Researcher: Our antibody Fv covers a helix near the C-terminus of a YlxR family protein from a Chloroflexota bacterium, along with the tail that follows it and the start of a neighbouring helix.

The target is: MQLAEPERTCVGCRQVKPKRELVRVVATETGAEADLSGRRPGRGAYLCRQDVCWREAARRRSLDRALHLKLDSNDWSRLRAGILTELSSQAR

The starting binder is: VH: EVQLVQSGAEVKKPGSSVKVSCKASGGTLTSYPVSWVRQAPGQGLEWMGVISLWFEYTNYAQKFQGRVTITADESTSTAYMELSSLRSEDTAVYYCARGLTFLNLQSFIYWGQGTLVTVSS VL: NFMLTQPHSVSESPGKTVTISCTRSSGSIGSNYVQWYQQRPGSAPTTVIYENNKRPSGVPDRFSGSIDSSSNSASLTISGLKTEDEADYYCQSYDSSTRRSVFGGGTKLTVL

In silico complex, binder last:
Amino acid sequence: MQLAEPERTCVGCRQVKPKRELVRVVATETGAEADLSGRRPGRGAYLCRQDVCWREAARRRSLDRALHLKLDSNDWSRLRAGILTELSSQAR
Amino acid sequence: EVQLVQSGAEVKKPGSSVKVSCKASGGTLTSYPVSWVRQAPGQGLEWMGVISLWFEYTNYAQKFQGRVTITADESTSTAYMELSSLRSEDTAVYYCARGLTFLNLQSFIYWGQGTLVTVSS
Amino acid sequence: NFMLTQPHSVSESPGKTVTISCTRSSGSIGSNYVQWYQQRPGSAPTTVIYENNKRPSGVPDRFSGSIDSSSNSASLTISGLKTEDEADYYCQSYDSSTRRSVFGGGTKLTVL
Repeated sequence: MQLAEPERTCVGCRQVKPKRELVRVVATETGAEADLSGRRPGRGAYLCRQDVCWREAARRRSLDRALHLKLDSNDWSRLRAGILTELSSQAR
Repeated sequence: EVQLVQSGAEVKKPGSSVKVSCKASGGTLTSYPVSWVRQAPGQGLEWMGVISLWFEYTNYAQKFQGRVTITADESTSTAYMELSSLRSEDTAVYYCARGLTFLNLQSFIYWGQGTLVTVSS
Repeated sequence: NFMLTQPHSVSESPGKTVTISCTRSSGSIGSNYVQWYQQRPGSAPTTVIYENNKRPSGVPDRFSGSIDSSSNSASLTISGLKTEDEADYYCQSYDSSTRRSVFGGGTKLTVL
């Protein structure tokens, strides 16, 4: 049986993809943070697991617009470090 | 298929340094985490360290801290591993390895052909 | 810090099934993915299993990987053994606390 999977638009490439193929980034009080579980509250945006999508989102500030934030280079560095931490601590 | 191509074999004297390069046959290598793994004659695989330009991140095995430097040049899409203060026990085949995605630091999917570094006086 | 322990060698006849174990010394085997690499004599390693049980393109389905929480180990199972499977096999996992990769000591598979 093939169940319909939730789909989201990648803010980098603007393509619609199954949610499981994307990384969720959520707005918090301190900026943007990764949400690999998909369960954290807050405004979210989605990006492909391809580096070009993240570079385009940064260059076009499309993640900023989607999250209603202004992300400087320090914010991006923190986001990347948080993604690294989450990926390092999960076997999924 | 992605293939990683490394620089050729080197013969080095104790106390010197060696720098090994790694490029992908197609596509961009430096967009992905690149690990370096060595294998001494008759021995097993030993992880040395990793670089990820996207994560702005390097890490090294404790054994090699202070002697190894892993870098990447995005303009040439080339990763490098430099090992200094060479000793005879550094004689080994050195491999580069790449993950499946730019986010994957845990798995090595594509391997270079290996570079033999011989350290002898 | 943990170690991955593999048997030094295993052997089995063509057509049979062999299982190579990889036991984690501390912490849970399930905390991080386990990979398996094949290395034929004189050749670079190739990946036969990643993320516990996934096969890269081109790896036959007679190679499989599994995790056993009760023994705190991973296993590589090769069914329908062929003489070309004779190689060294390494497991590898990731230490989340240090963010470093850890290799097992390797297992020499002989196909008799």

Modeller: VH sets aromatic and leucine side chains against the target's R49 to W54 patch and its R80, I83, L84 and L87. VL meets the target from L84 to R92. Numbering runs sequentially along each chain, following no antibody scheme. Every structure and binding effect here is computed rather than measured.

Researcher: What's the predicted binding outcome of VL Y94D?

Modeller: No meaningful shift. The CDR-L3 tyrosine rests against target S88, while aspartate makes no lasting contact, and VH S31 loses its hydrogen bond to target D51. VL R99 picks up S88, which may compensate. The starting design remains the template, the one we build on.

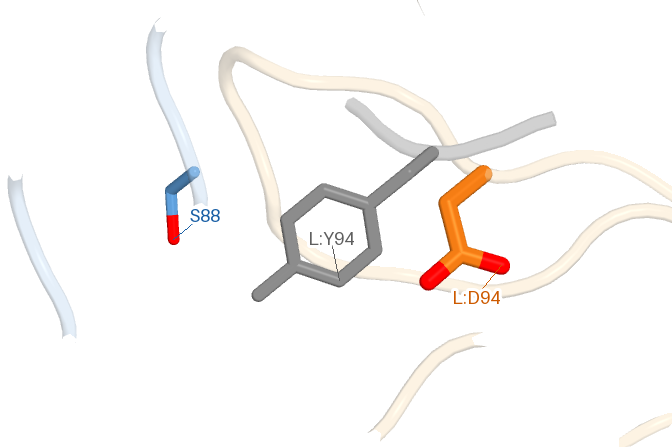
VL Y94D is shown with target S88, with the old side chain gray, the new one orange and the target blue. Dashes in these pictures mark polar contacts in a single prediction; the text counts only contacts that most of the models share.

Researcher: Rate VH N104D with VL Y94F: helps, hurts, or neutral?

Modeller: It helps, by prediction. VH position 104, in CDR-H3, has no stable target contact before or after gaining a charge. VL F94 sheds the hydroxyl and still lies against target S88. The contacts don't explain the gain, and neither mutation can take sole credit. Both enter the template.

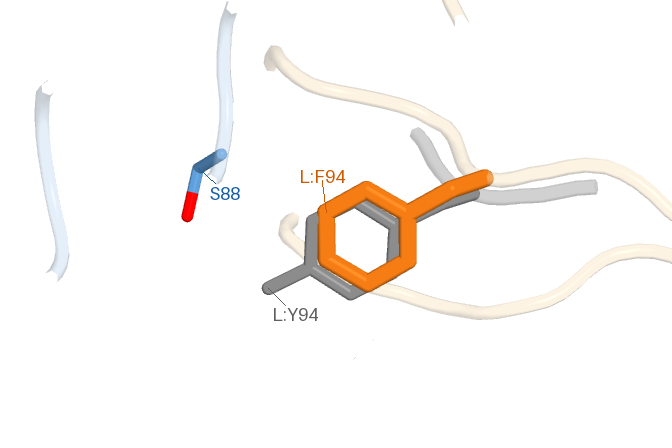
VL Y94F is shown with target S88.

Researcher: Which way does VH L103Y with VL R99D shift predicted affinity?

Modeller: Sharply downward. In the template, VH L103 in CDR-H3 touches target R49 and L87, while VL R99 in CDR-L3 lies along target L84 and S88 and hydrogen-bonds to T85. The variant cannot be placed reliably, so blaming either the bulkier ring or the reversed charge is conjecture. Neither is kept.

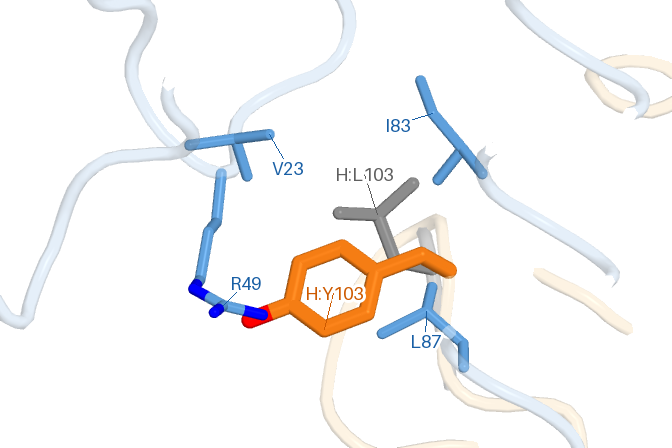
VH L103Y is overlaid on the template's pose, with target V23, R49, I83 and L87.

Researcher: Should I expect VL R99W to leave binding intact, or change it?

Modeller: Expect a change for the worse. Tryptophan contacts target L84, T85 and S88 but lacks arginine's hydrogen bond to T85. This hydroxyl-bearing stretch of helix seems to prefer a flexible donor to a rigid ring. Arginine stays.

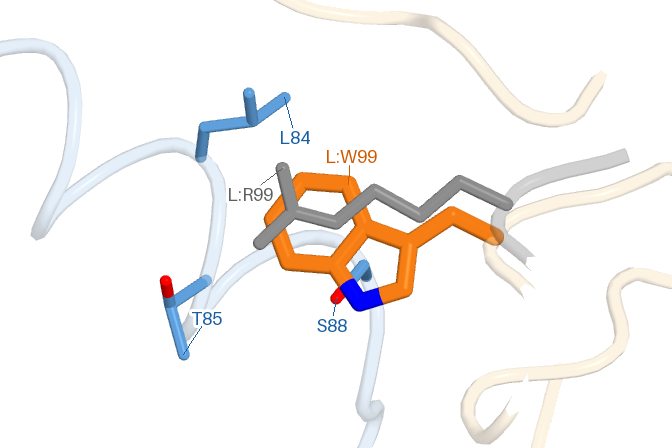
VL R99W is shown with target L84, T85 and S88.

Researcher: What does VH P33F do to binding?

Modeller: It brings a large predicted improvement. The CDR-H1 proline makes no sustained contact, whereas phenylalanine reaches target L84 and L87. VH F55 and L105 also gain L87, although some contacts go, including VH W54 with target I83. Covering the helix's exposed leucines probably explains the gain. VH F33 joins the template.

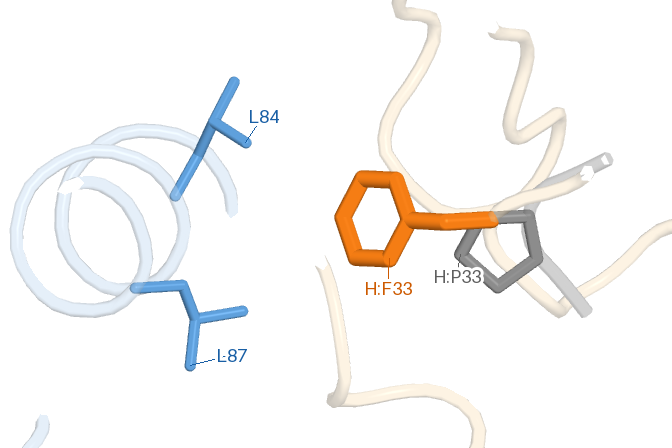
VH P33F is shown with target L84 and L87.

Researcher: Does VL N52F with VL S96G help, hurt, or neither?

Modeller: It is predicted to be neutral. In CDR-L2, phenylalanine turns a glancing contact with target Q90 into real packing. In CDR-L3, glycine gives up serine's hydrogen bond to the target's S88 backbone, but VL N32 forms one there. These changes may offset each other, and the template stands.

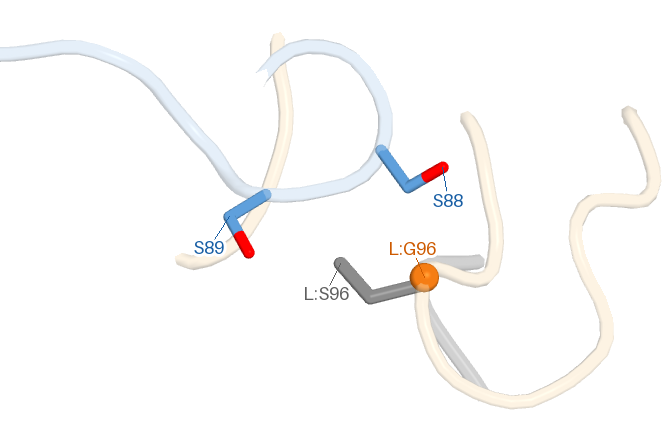
VL S96G is shown with target S88 and S89.

Researcher: Predict the direction in which VH T101E with VL Y33R shifts affinity.

Modeller: Neither direction; predicted affinity is about the same. The CDR-H3 glutamate adds a salt bridge to target R49, which threonine only leans on. The CDR-L1 arginine keeps target Q90 but loses tyrosine's contact with R92, perhaps through charge repulsion. A gain could be masking a loss, but this trial cannot tell. Neither carries forward.

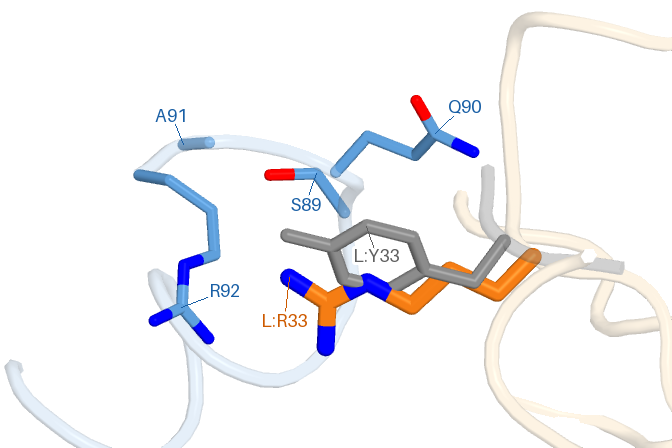
VL Y33R is shown with target S89, Q90, A91 and R92.

Researcher: Would VH L103P with VL N32S leave binding intact?

Modeller: No, modelled binding weakens. Proline holds target L87 but loses R49, as does neighbouring VH F102's packing. The CDR-L1 serine retains the backbone hydrogen bond to target Q90 but no longer rests on S89. Shorter side chains or a reshaped CDR-H3 could be responsible. Both mutations are dropped.

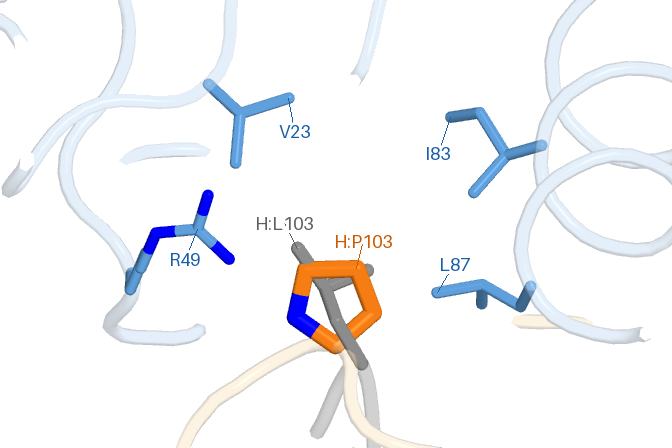
VH L103P is shown with target V23, R49, I83 and L87.

Researcher: What's the outcome of VH F55Y with VL F94Q?

Modeller: No appreciable shift in predicted binding. The CDR-H2 ring keeps target R80, I83 and L87 while losing L84, which VH L105 picks up. Glutamine only grazes target S88. Together with VL Y94D, this suggests the ring at VL 94 is dispensable. The template is unchanged.

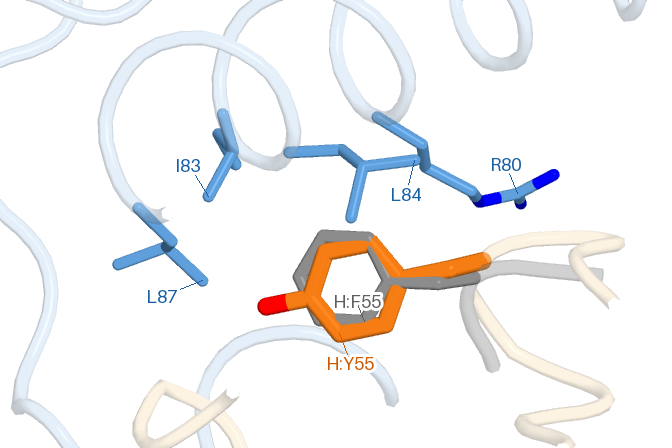
VH F55Y is shown with target R80, I83, L84 and L87.

Researcher: How do you rate VH W54E with VH F102P?

Modeller: It hurts predicted binding badly. VH W54, in CDR-H2, lies against the target's own W54 and R80, while VH F102, in CDR-H3, spans target R49, Q50, D51 and W54. Glutamate finds backbone hydrogen bonds but sits near the like charge of target D51, and proline keeps only R49. Removing both rings from target W54 is a plausible cause. The template keeps them.

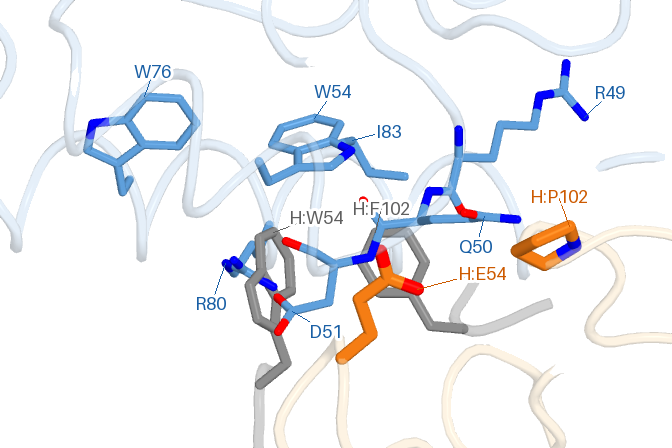
VH W54E and VH F102P are shown with target residues including R49, D51, W54 and R80.

Researcher: Which way does VH F102W move affinity?

Modeller: Downward, in the prediction. Tryptophan touches the same target residues and adds a hydrogen bond to the R49 backbone, so its own contacts don't explain the drop. VH F55 loses target L87, hinting that the larger ring disturbs the fit. Phenylalanine stays.

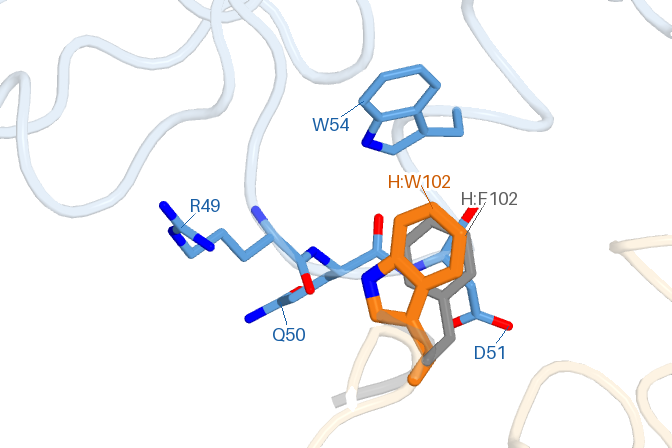
VH F102W is shown with target R49, Q50, D51 and W54.

Researcher: Should I expect VH W54Q with VL R99S to change binding?

Modeller: Expect it to be much worse. Glutamine only brushes target D51 and R80, abandoning target W54. Serine loses arginine's contact with target L84 and its hydrogen bonds to T85 and S88. VH F55 also slips off both target leucines. The smaller polar side chains probably leave too much uncovered, and neither is retained.

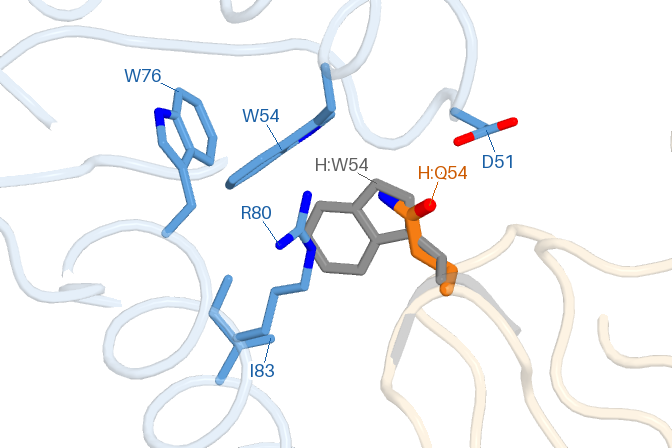
VH W54Q is shown with target D51, W54, W76, R80 and I83.

Researcher: What's the binding outcome of VH F102I?

Modeller: A predicted reduction. Isoleucine keeps target R49, Q50 and D51 and gains a backbone hydrogen bond to R49, but misses target W54. Hydrophobicity alone seems no substitute for the ring's reach, so the template stands.

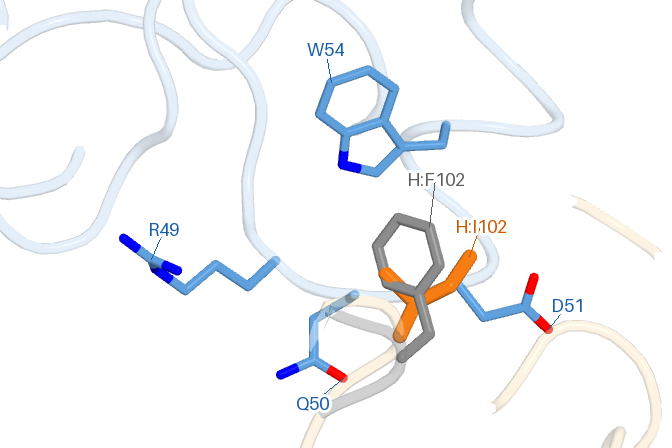
VH F102I is shown with target R49, Q50, D51 and W54.

Researcher: Rate VH W54Q with VL R99M.

Modeller: It hurts computed binding greatly. Glutamine preserves the backbone hydrogen bond to target R80 but none of tryptophan's packing. Methionine covers target L84 and S88 without arginine's hydrogen bonds. A longer side chain than serine evidently fails to rescue the pair, though each mutation's share is unknown. Both are discarded.

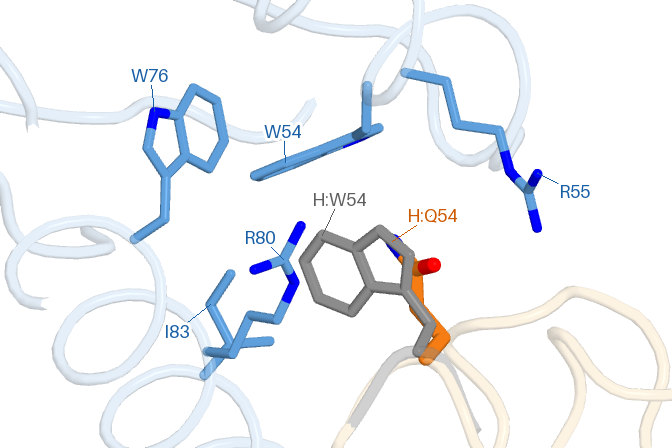
VH W54Q is shown with target W54, R55, W76, R80 and I83.

Researcher: In which direction does VH F102P alone shift affinity?

Modeller: Predicted affinity falls steeply. Proline touches target R49 and Q50 but loses D51 and W54, and VH E74 ends up near the like charge of target D51. Lost coverage and a constrained loop are likely causes. This mutation could account for the earlier drop alongside VH W54E by itself. It is not kept.

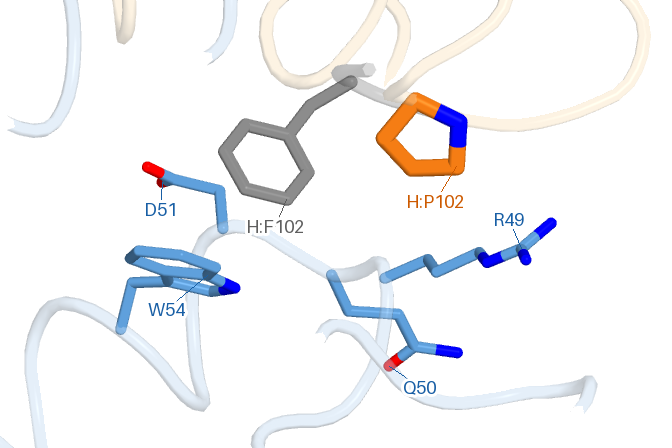
VH F102P is shown with target R49, Q50, D51 and W54.

Researcher: Which design comes out best overall?

Modeller: The template with VH P33F, VH N104D and VL Y94F. Its interface is modelled confidently, and its predicted binding is far better than the start's.

Its sequence is: VH: EVQLVQSGAEVKKPGSSVKVSCKASGGTLTSYFVSWVRQAPGQGLEWMGVISLWFEYTNYAQKFQGRVTITADESTSTAYMELSSLRSEDTAVYYCARGLTFLDLQSFIYWGQGTLVTVSS VL: NFMLTQPHSVSESPGKTVTISCTRSSGSIGSNYVQWYQQRPGSAPTTVIYENNKRPSGVPDRFSGSIDSSSNSASLTISGLKTEDEADYYCQSFDSSTRRSVFGGGTKLTVL

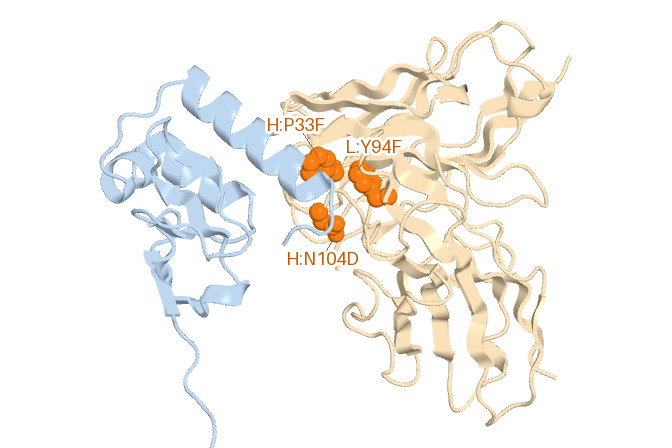
The final complex shows the target in pale blue and the binder in pale orange, with VH P33F, VH N104D and VL Y94F as orange spheres.

Researcher: What does this target want from a binder?

Modeller: The predictions favor hydrophobic cover over target L84 and L87, most clearly from phenylalanine at VH 33, with VH F55, L103 and L105 alongside. At VH 102 they favor phenylalanine, reaching from target R49 to W54, over tryptophan, isoleucine and especially proline. At VL 99 they favor arginine, which both packs and hydrogen-bonds along the helix. Keeping VH W54 and L103 also looks preferable, though that rests on paired mutations, while VL 94 tolerates varied side chains. They argue against proline at these CDR-H3 contacts, against making the central VH rings small and polar, and against assuming that an extra hydrogen bond or salt bridge means a better design.